Q: What surface of the target does this binder cover?

A: The target is a bacterial cyclic nucleotide-binding domain-containing protein. The binder, a helical miniprotein of 91 residues, covers an aromatic helix near the target's N-terminus, neighbouring strands and loops, and an acidic helix further along. All structures and binding outcomes here are computed predictions, not measurements.

Q: Here is the target sequence: MMKENQKVIRSSFWANLFKPPTDKTDLQEILQAIPLFAQLSKRDFSMLFNIIHNRSYVAHEYIFHQGDPGIGLYVIREGEVRIERKLDSAETISLAKFKSGDFFGELALVDDEKRSASAIAESEVKLAVIFKPDLDEFISHFPKRGVKILQGISHVVAVRLRQLNEENIKLQSSIKKHSESKYGT

And the starting binder, our parent: MRRDDLSRAQRFFYALLEQHKNYYLENYPDSERLEDLLREFEQFERRVRRYARRSSERRFREYLYIFIDSFGPRRQRRRYFDEFDRLLEEE

A model of the two together, with the target as the first chain:
């Protein structure tokens, strides 16, 4: 990659501009396996490819920072991504790790909130990115396909909500068990 | 597009676009990908200009954020987000 100097104000540009072209067949296979797009046909995918952007990151590079505007959805083609959040106490916690075939940043598609956490490349990472305004426009022009995409997003959100509920139940049980052990058995 | 009809936020955005384009032309004039990349850049610029004319501040803001994320310096990305938000508040 090119060196950083005073003339270069677009370091992320270089990481994403000069990567090799992506084979559409490879990308199609990856995206078809993702639950978010489970409702889409092969024909639907060929239309979706027109709004997909490829991005690459080196290990330990931030994909986005907590507090950044949400611009879209990221799908992991290769590598691992860690989600971390800085608490009010200034302590940083790891919230999740994602790998090839996983996705993150999907809330940007449905709300206008800023990123609640940072996303960091744990390894070399290759992403497929769908920007919110491009997806909104795609849905507007192809509403039947848009319904399929929104149903996929809704399913993913429901699954993640159930997972969060289960983790909350486990946490509450752990708190109760810890409190009981303080008095002995 | 005529620049004297533009808001301060739009002028900030178009100045960044121009600086990026000039840097690329200056440093990679013989790249076989140059024409394709300039075409993508111009298509992105046209989409942003379209939304600026339609009074869709939300959509214009979204595309500027995408531009900063895509083409801006990653180390300075927060600074550019903050500056753009400040300019929007002034309008």
């Amino acid at each position: 990659m090119m060196k950083e100097n005073q003339k270069v104000i677009r370091s992320s540009f270089w990481a994403n501009l000069f990567k090799p072209p992506t084979d559409k067949t490879d990308l199609q296979e990856i995206l078809q396996a993702i639950p978010l797009f489970a409702q889409l046909s092969k024909r639907d995918f060929s239309m979706l490819f027109n709004i997909i952007h490829n991005r690459s990151y080196v290990a330990h590079e931030y994909i986005f920072h907590q507090g950044d505007p949400g611009i879209g959805l990221y799908v992991i083609r290769e590598g691992e991504v860690r989600i971390e959040r800085k608490l009010d106490s200034a302590e940083t916690i790891s919230l999740a790790k994602f790998k090839s075939g996983d996705f993150f940043g999907e809330l940007a598609l449905v709300d206008d909130e800023k990123r609640s956490a940072s996303a960091i490349a744990e390894s070399e990472v290759k992403l497929a990115v769908i920007f919110k305004p491009d997806l909104d426009e795609f849905i507007s022009h192809f509403p039947k396909r848009g319904v399929k995409i929104l149903q996929g997003i809704s399913h993913v959100v429901a699954v993640r909500l159930r997972q969060l509920n289960e983790e909350n139940i486990k946490l509450q049980s752990s708190i109760k068990k810890h409190s009981e052990s303080k008095y002995g058995t | 597009m005529r620049r004297d009809d533009l808001s301060r936020a739009q002028r900030f955005f178009y100045a960044l676009l121009e600086q990026h384009k000039n840097y690329y032309l200056e440093n990679y004039p013989d790249s076989e990908r140059l024409e394709d990349l300039l075409r993508e850049f111009e298509q992105f610029e046209r989409r942003v200009r379209r939304y600026a004319r339609r009074s869709s501040e939300r959509r214009f803001r979204e595309y500027l954020y995408i531009f900063i994320d895509s083409f801006g310096p990653r180390r300075q990305r927060r600074r550019y987000f903050d500056e753009f938000d400040r300019l929007l508040e002034e309008e």

What happens with L to Y at position 37, R to K at 58, F to E at 71 and R to S at 74?

A: The mutant is less likely to bind, by the model, and has no reliable placement. In the parent, L37 and F71 rest against target L17 and F13, while R58 and R74 form salt bridges with target D112 and E61. Charging a hydrophobic contact or removing a bridge could each hurt.

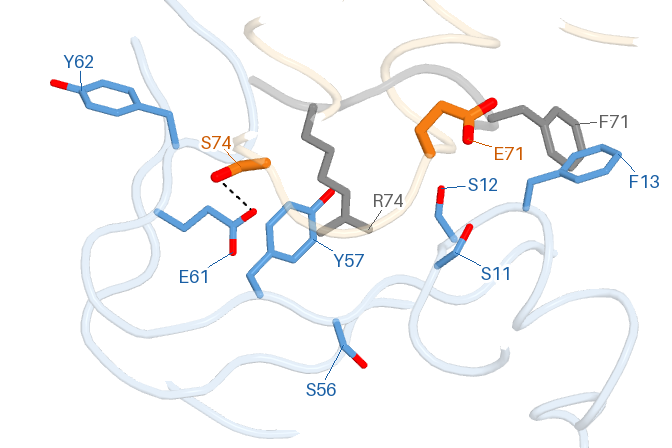
F to E at position 71 and R to S at 74 near target F13, Y57 and E61, with old side chains gray, new ones orange and target residues blue. These views use one predicted model apiece and draw its polar contacts as dashes; the description keeps to bonds found in a majority of the models.

Q: What about H to N at position 20, R to K at 47 and Y to L at 65?

A: Binding is less likely, by the model, and the pose is uncertain. Lysine keeps the charge that pairs with target D134, so the cost may lie in losing the rings of Y65, against target P69, or H20, which grazes target F13.

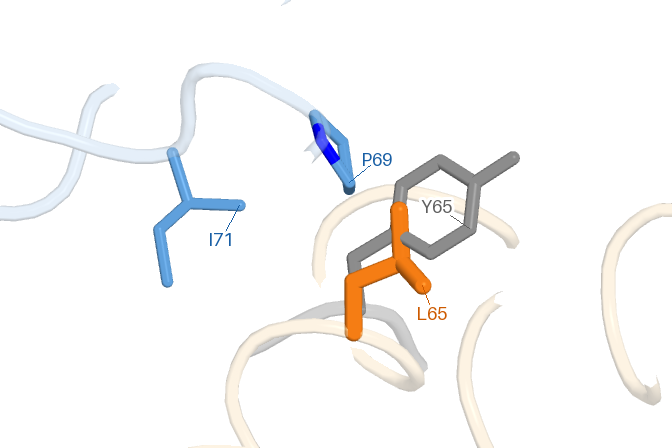
Y to L at position 65, beside target P69 and I71.

Q: And R to A at position 33, R to I at 50 and R to H at 78?

A: The model finds it about as likely to bind, so the parent stays. Positions 50 and 78 lose salt bridges to target E137 and D68. The binder shifts, and its R77 gains a hydrogen bond to the backbone of target Y62, perhaps compensating.

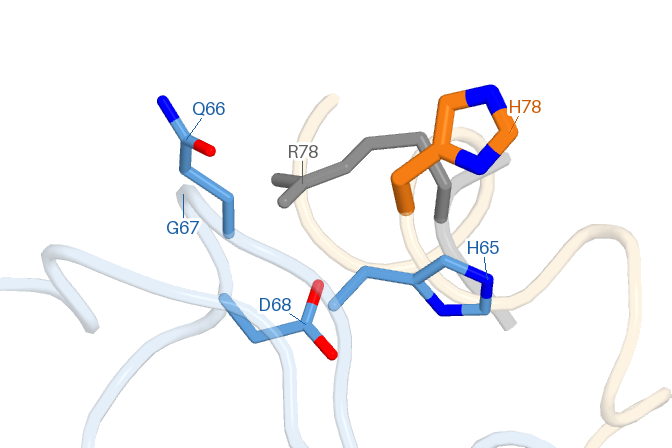
R to H at position 78, near target Q66, G67 and D68.

Q: How about E to L at position 62, Y to P at 65 and F to M at 81?

A: This mutant is predicted less likely to bind, with no dependable pose. The parent's E62 lies against target K132 and P133, and its Y65 and F81 both meet target P69. Both rings go, and proline may also distort the third helix.

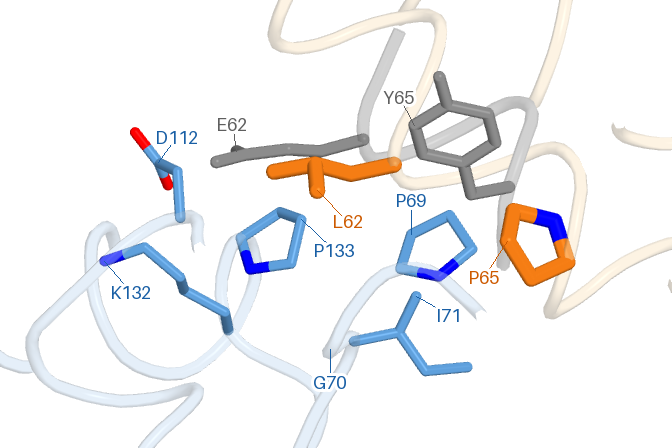
E to L at position 62 and Y to P at 65, near target P69, K132 and P133.

Q: What of Y to R at position 23, Y to L at 28, G to Q at 72 and D to Y at 85?

A: The model rates binding less likely and cannot place the mutant firmly. The parent's Y23 and Y28 touch target V8 and F18, so lost aromatic packing is plausible. Its G72 and D85 only brush the target.

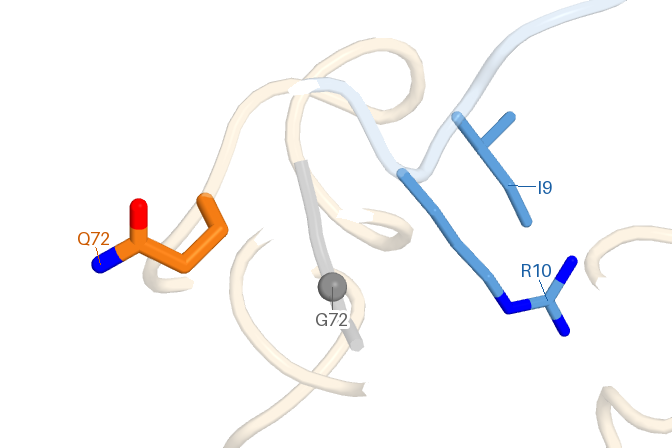
G to Q at position 72, overlaid on the parent's pose near target I9 and R10.

Q: And Q to R at position 19, Y to H at 24 and D to S at 69?

A: Less likely to bind, by the model, with its position unresolved. The parent's Y24 nestles against target F13, W14 and F18, its Q19 has no lasting contact, and its D69 pairs with target R55. Serine cannot keep that salt bridge, which may contribute.

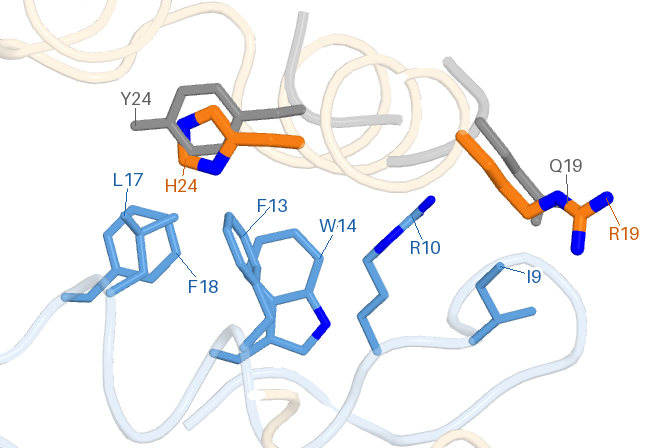
Y to H at position 24 and Q to R at 19, overlaid on the parent's pose near target F13, W14 and F18.

Q: How about L to F at position 37, R to A at 59, E to N at 62 and S to D at 70?

A: Predicted binding becomes less likely, and no clear pose emerges. Alanine cannot keep R59's salt bridge to target D136, a possible cost. The parent's S70 hydrogen bonds to target R55, but aspartate there would also bring charge near hydrophobic residues.

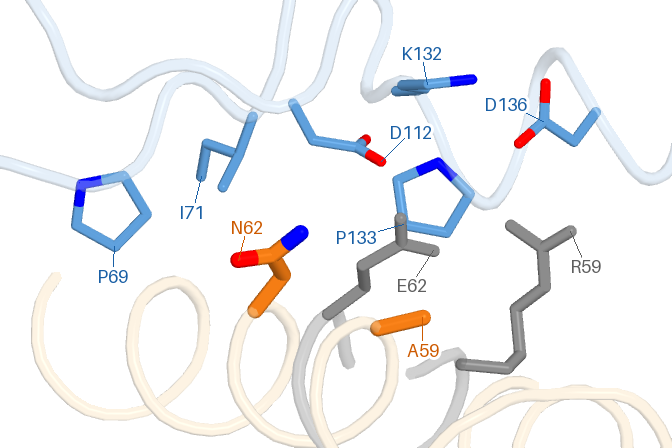
E to N at position 62 and R to A at 59, near target K132, P133 and D136.

Q: And Y to D at position 23, E to I at 62, Y to A at 63 and F to L at 71?

A: By the model, it is less likely to bind and hard to place. The parent's Y63 leans on target P133 and hydrogen bonds to target D134. Alanine lacks both ring and hydroxyl, and losing the rings at 23 and 71 may add to the cost.

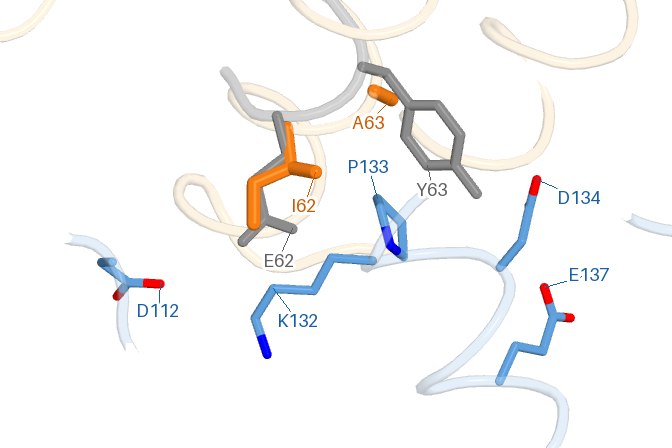
E to I at position 62 and Y to A at 63, near target K132, P133 and D134.

Q: What about R to K at position 47, R to E at 49, S to Q at 70 and D to E at 85?

A: This one is far more likely to bind, by the model, and becomes the parent. In a shifted pose, binder Q70 keeps serine's hydrogen bond to target R55 and adds packing against target I71 and F131. On the binder's fourth helix, E85 makes a salt bridge with target K114, which aspartate only grazes. Binder K47 still pairs with target D134, and position 49 stays out of contact. Longer reach at 70 and 85 probably helps, though neither change is isolated.

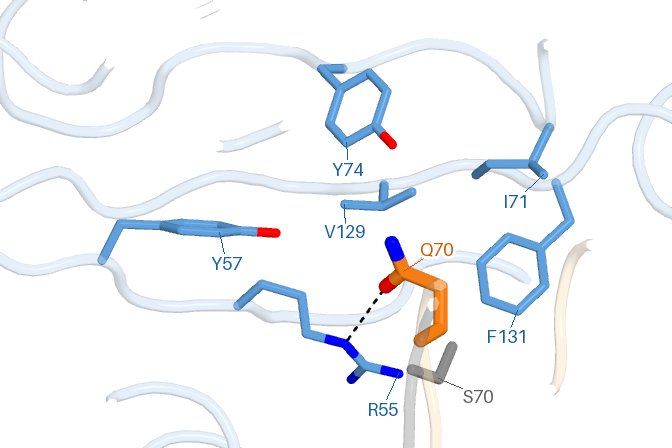
S to Q at position 70, near target R55, I71 and F131.

Q: What of R to K at position 33, L to I at 37, Y to H at 65 and F to K at 71?

A: Binding is far less likely, by the model, with no trustworthy pose. The parent's R33 and L37 cover target L17 through P20, Y65 meets target P69, and F71 now touches target F131. Lysine probably suits that aromatic neighbour poorly.

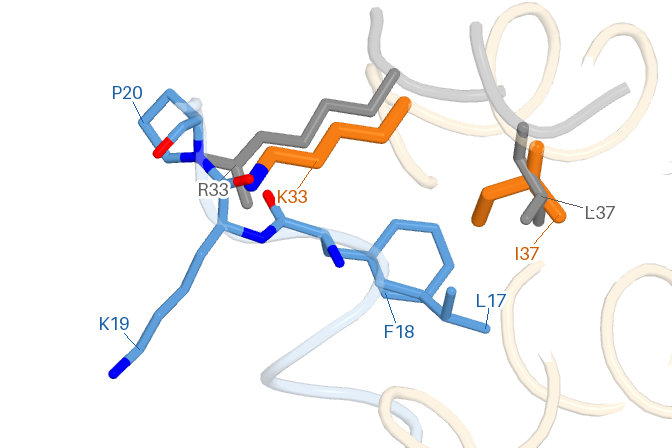
R to K at position 33 and L to I at 37, overlaid on the parent's pose near target L17, F18 and P20.

Q: And R to S at position 59, I to V at 66, Q to E at 70 and E to D at 85?

A: The model judges it far less likely to bind and leaves its placement uncertain. Glutamate at 70 would put charge against target I71 and F131, while shortening 59 and 85 may forfeit salt bridges to target D136 and K114.

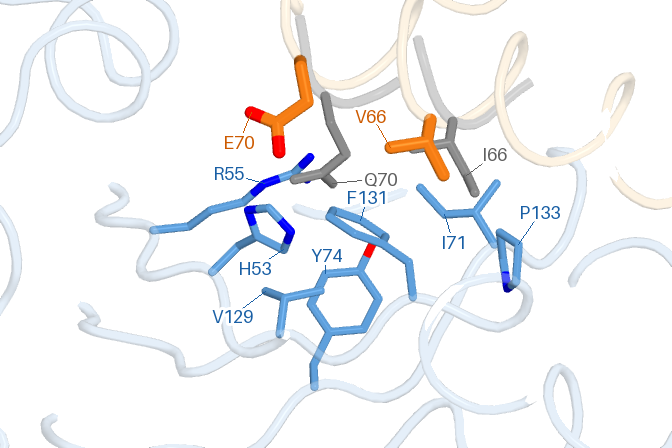
Q to E at position 70 and I to V at 66, near target R55, I71 and F131.

Q: How about Y to H at position 24, Y to A at 51 and I to V at 66?

A: It is more likely to bind, by the model, and becomes the parent. Binder V66 retains contact with target I71, F131 and P133, while H24 keeps target F13 and W14 but loses L17 and F18. Target E137 loses its bonds to binder positions 50 and 51 and pairs with binder R59. These contacts do not clearly explain the gain.

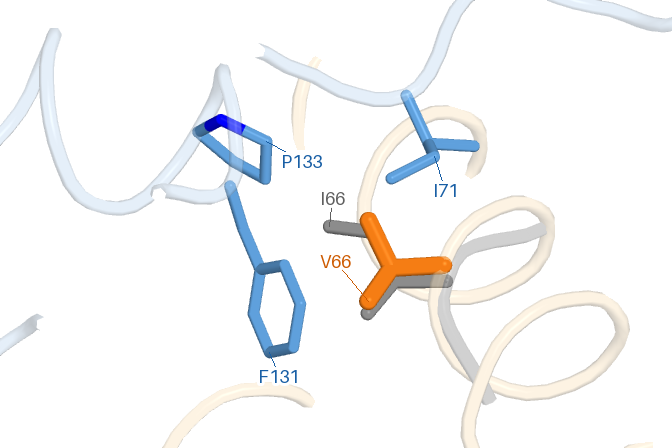
I to V at position 66, beside target I71, F131 and P133.

Q: What about H to N at position 24, Y to I at 28, Y to M at 63 and Q to L at 70?

A: Far less likely to bind, by the model. The binder shifts, positions 24 and 28 let go of the target's aromatic helix, and 63 and 70 lose hydrogen bonds to target D134 and R55. Their remaining packing apparently cannot compensate.

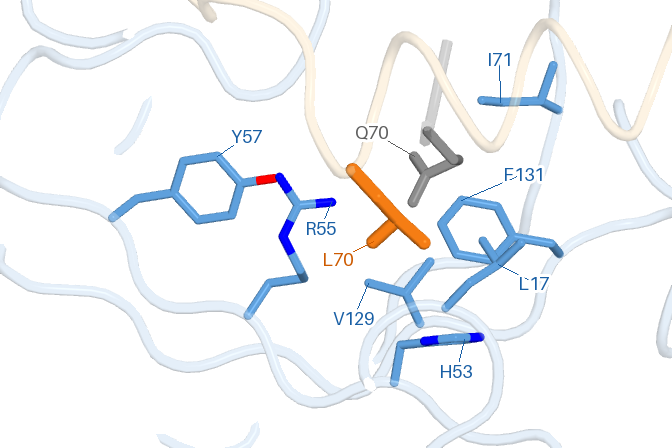
Q to L at position 70, near target H53, R55 and F131.

Q: And Y to W at position 23, R to E at 33 and F to W at 44?

A: This mutant is predicted less likely to bind. The tryptophans touch target F13 and F131, but position 33 loses its hydrogen bond to target F18's backbone, and binder R59 loses its bridge to target E137. Those losses may outweigh the added packing.

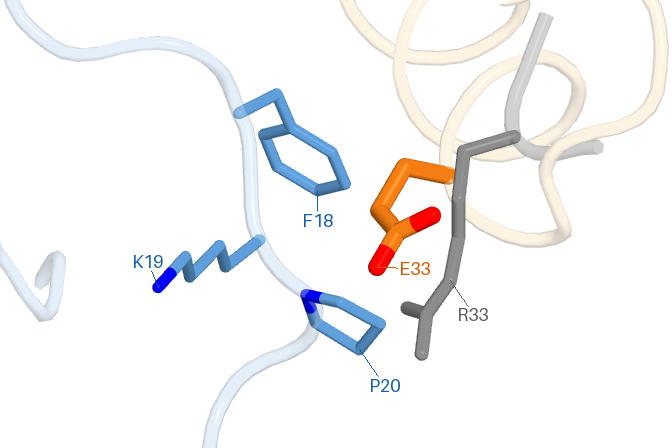
R to E at position 33, near target F18, K19 and P20.

Q: What of R to V at position 33, Y to F at 63 and D to Y at 69?

A: The model makes binding far less likely, with no settled pose. Valine and phenylalanine cannot keep the side-chain hydrogen bonds to target F18 and D134, and tyrosine may crowd target I71.

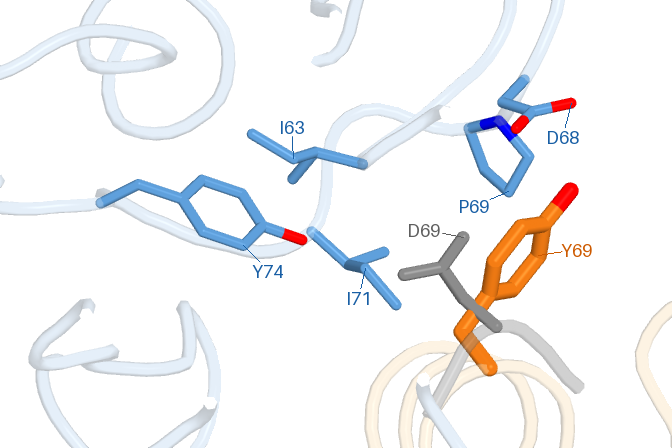
D to Y at position 69, near target D68, P69 and I71.

Q: Which design comes out best?

A: The last parent, predicted far more likely to bind than the start. It carries forward H24, K47, E49, A51, V66, Q70 and E85: MRRDDLSRAQRFFYALLEQHKNYHLENYPDSERLEDLLREFEQFERKVERAARRSSERRFREYLYVFIDQFGPRRQRRRYFDEFERLLEEE

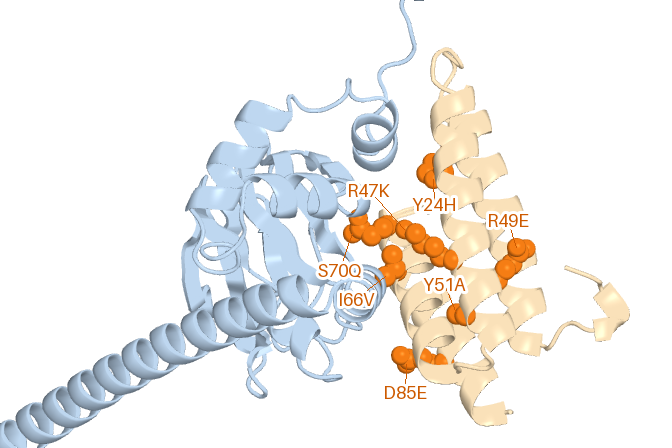
The final complex, with the target pale blue, the binder pale orange and side chains differing from the start as orange spheres.

Q: So what does this target want from a binder?

A: The predictions favor a hydrophobic centre edged with polar bonds. On the binder's third helix, that means tyrosines at 63 and 65, valine or isoleucine at 66, and glutamine at 70, which both packs and bonds to target R55. Rings at 24 and 28 and leucine at 37 cover the target's aromatic helix. Positive side chains at 47, 54 and 59 meet target D134 and E137, and glutamate at 85 reaches target K114.

They disfavor charge at 70 or 71, proline at 65 and losing the hydroxyl at 63, though each is inferred from changes made together.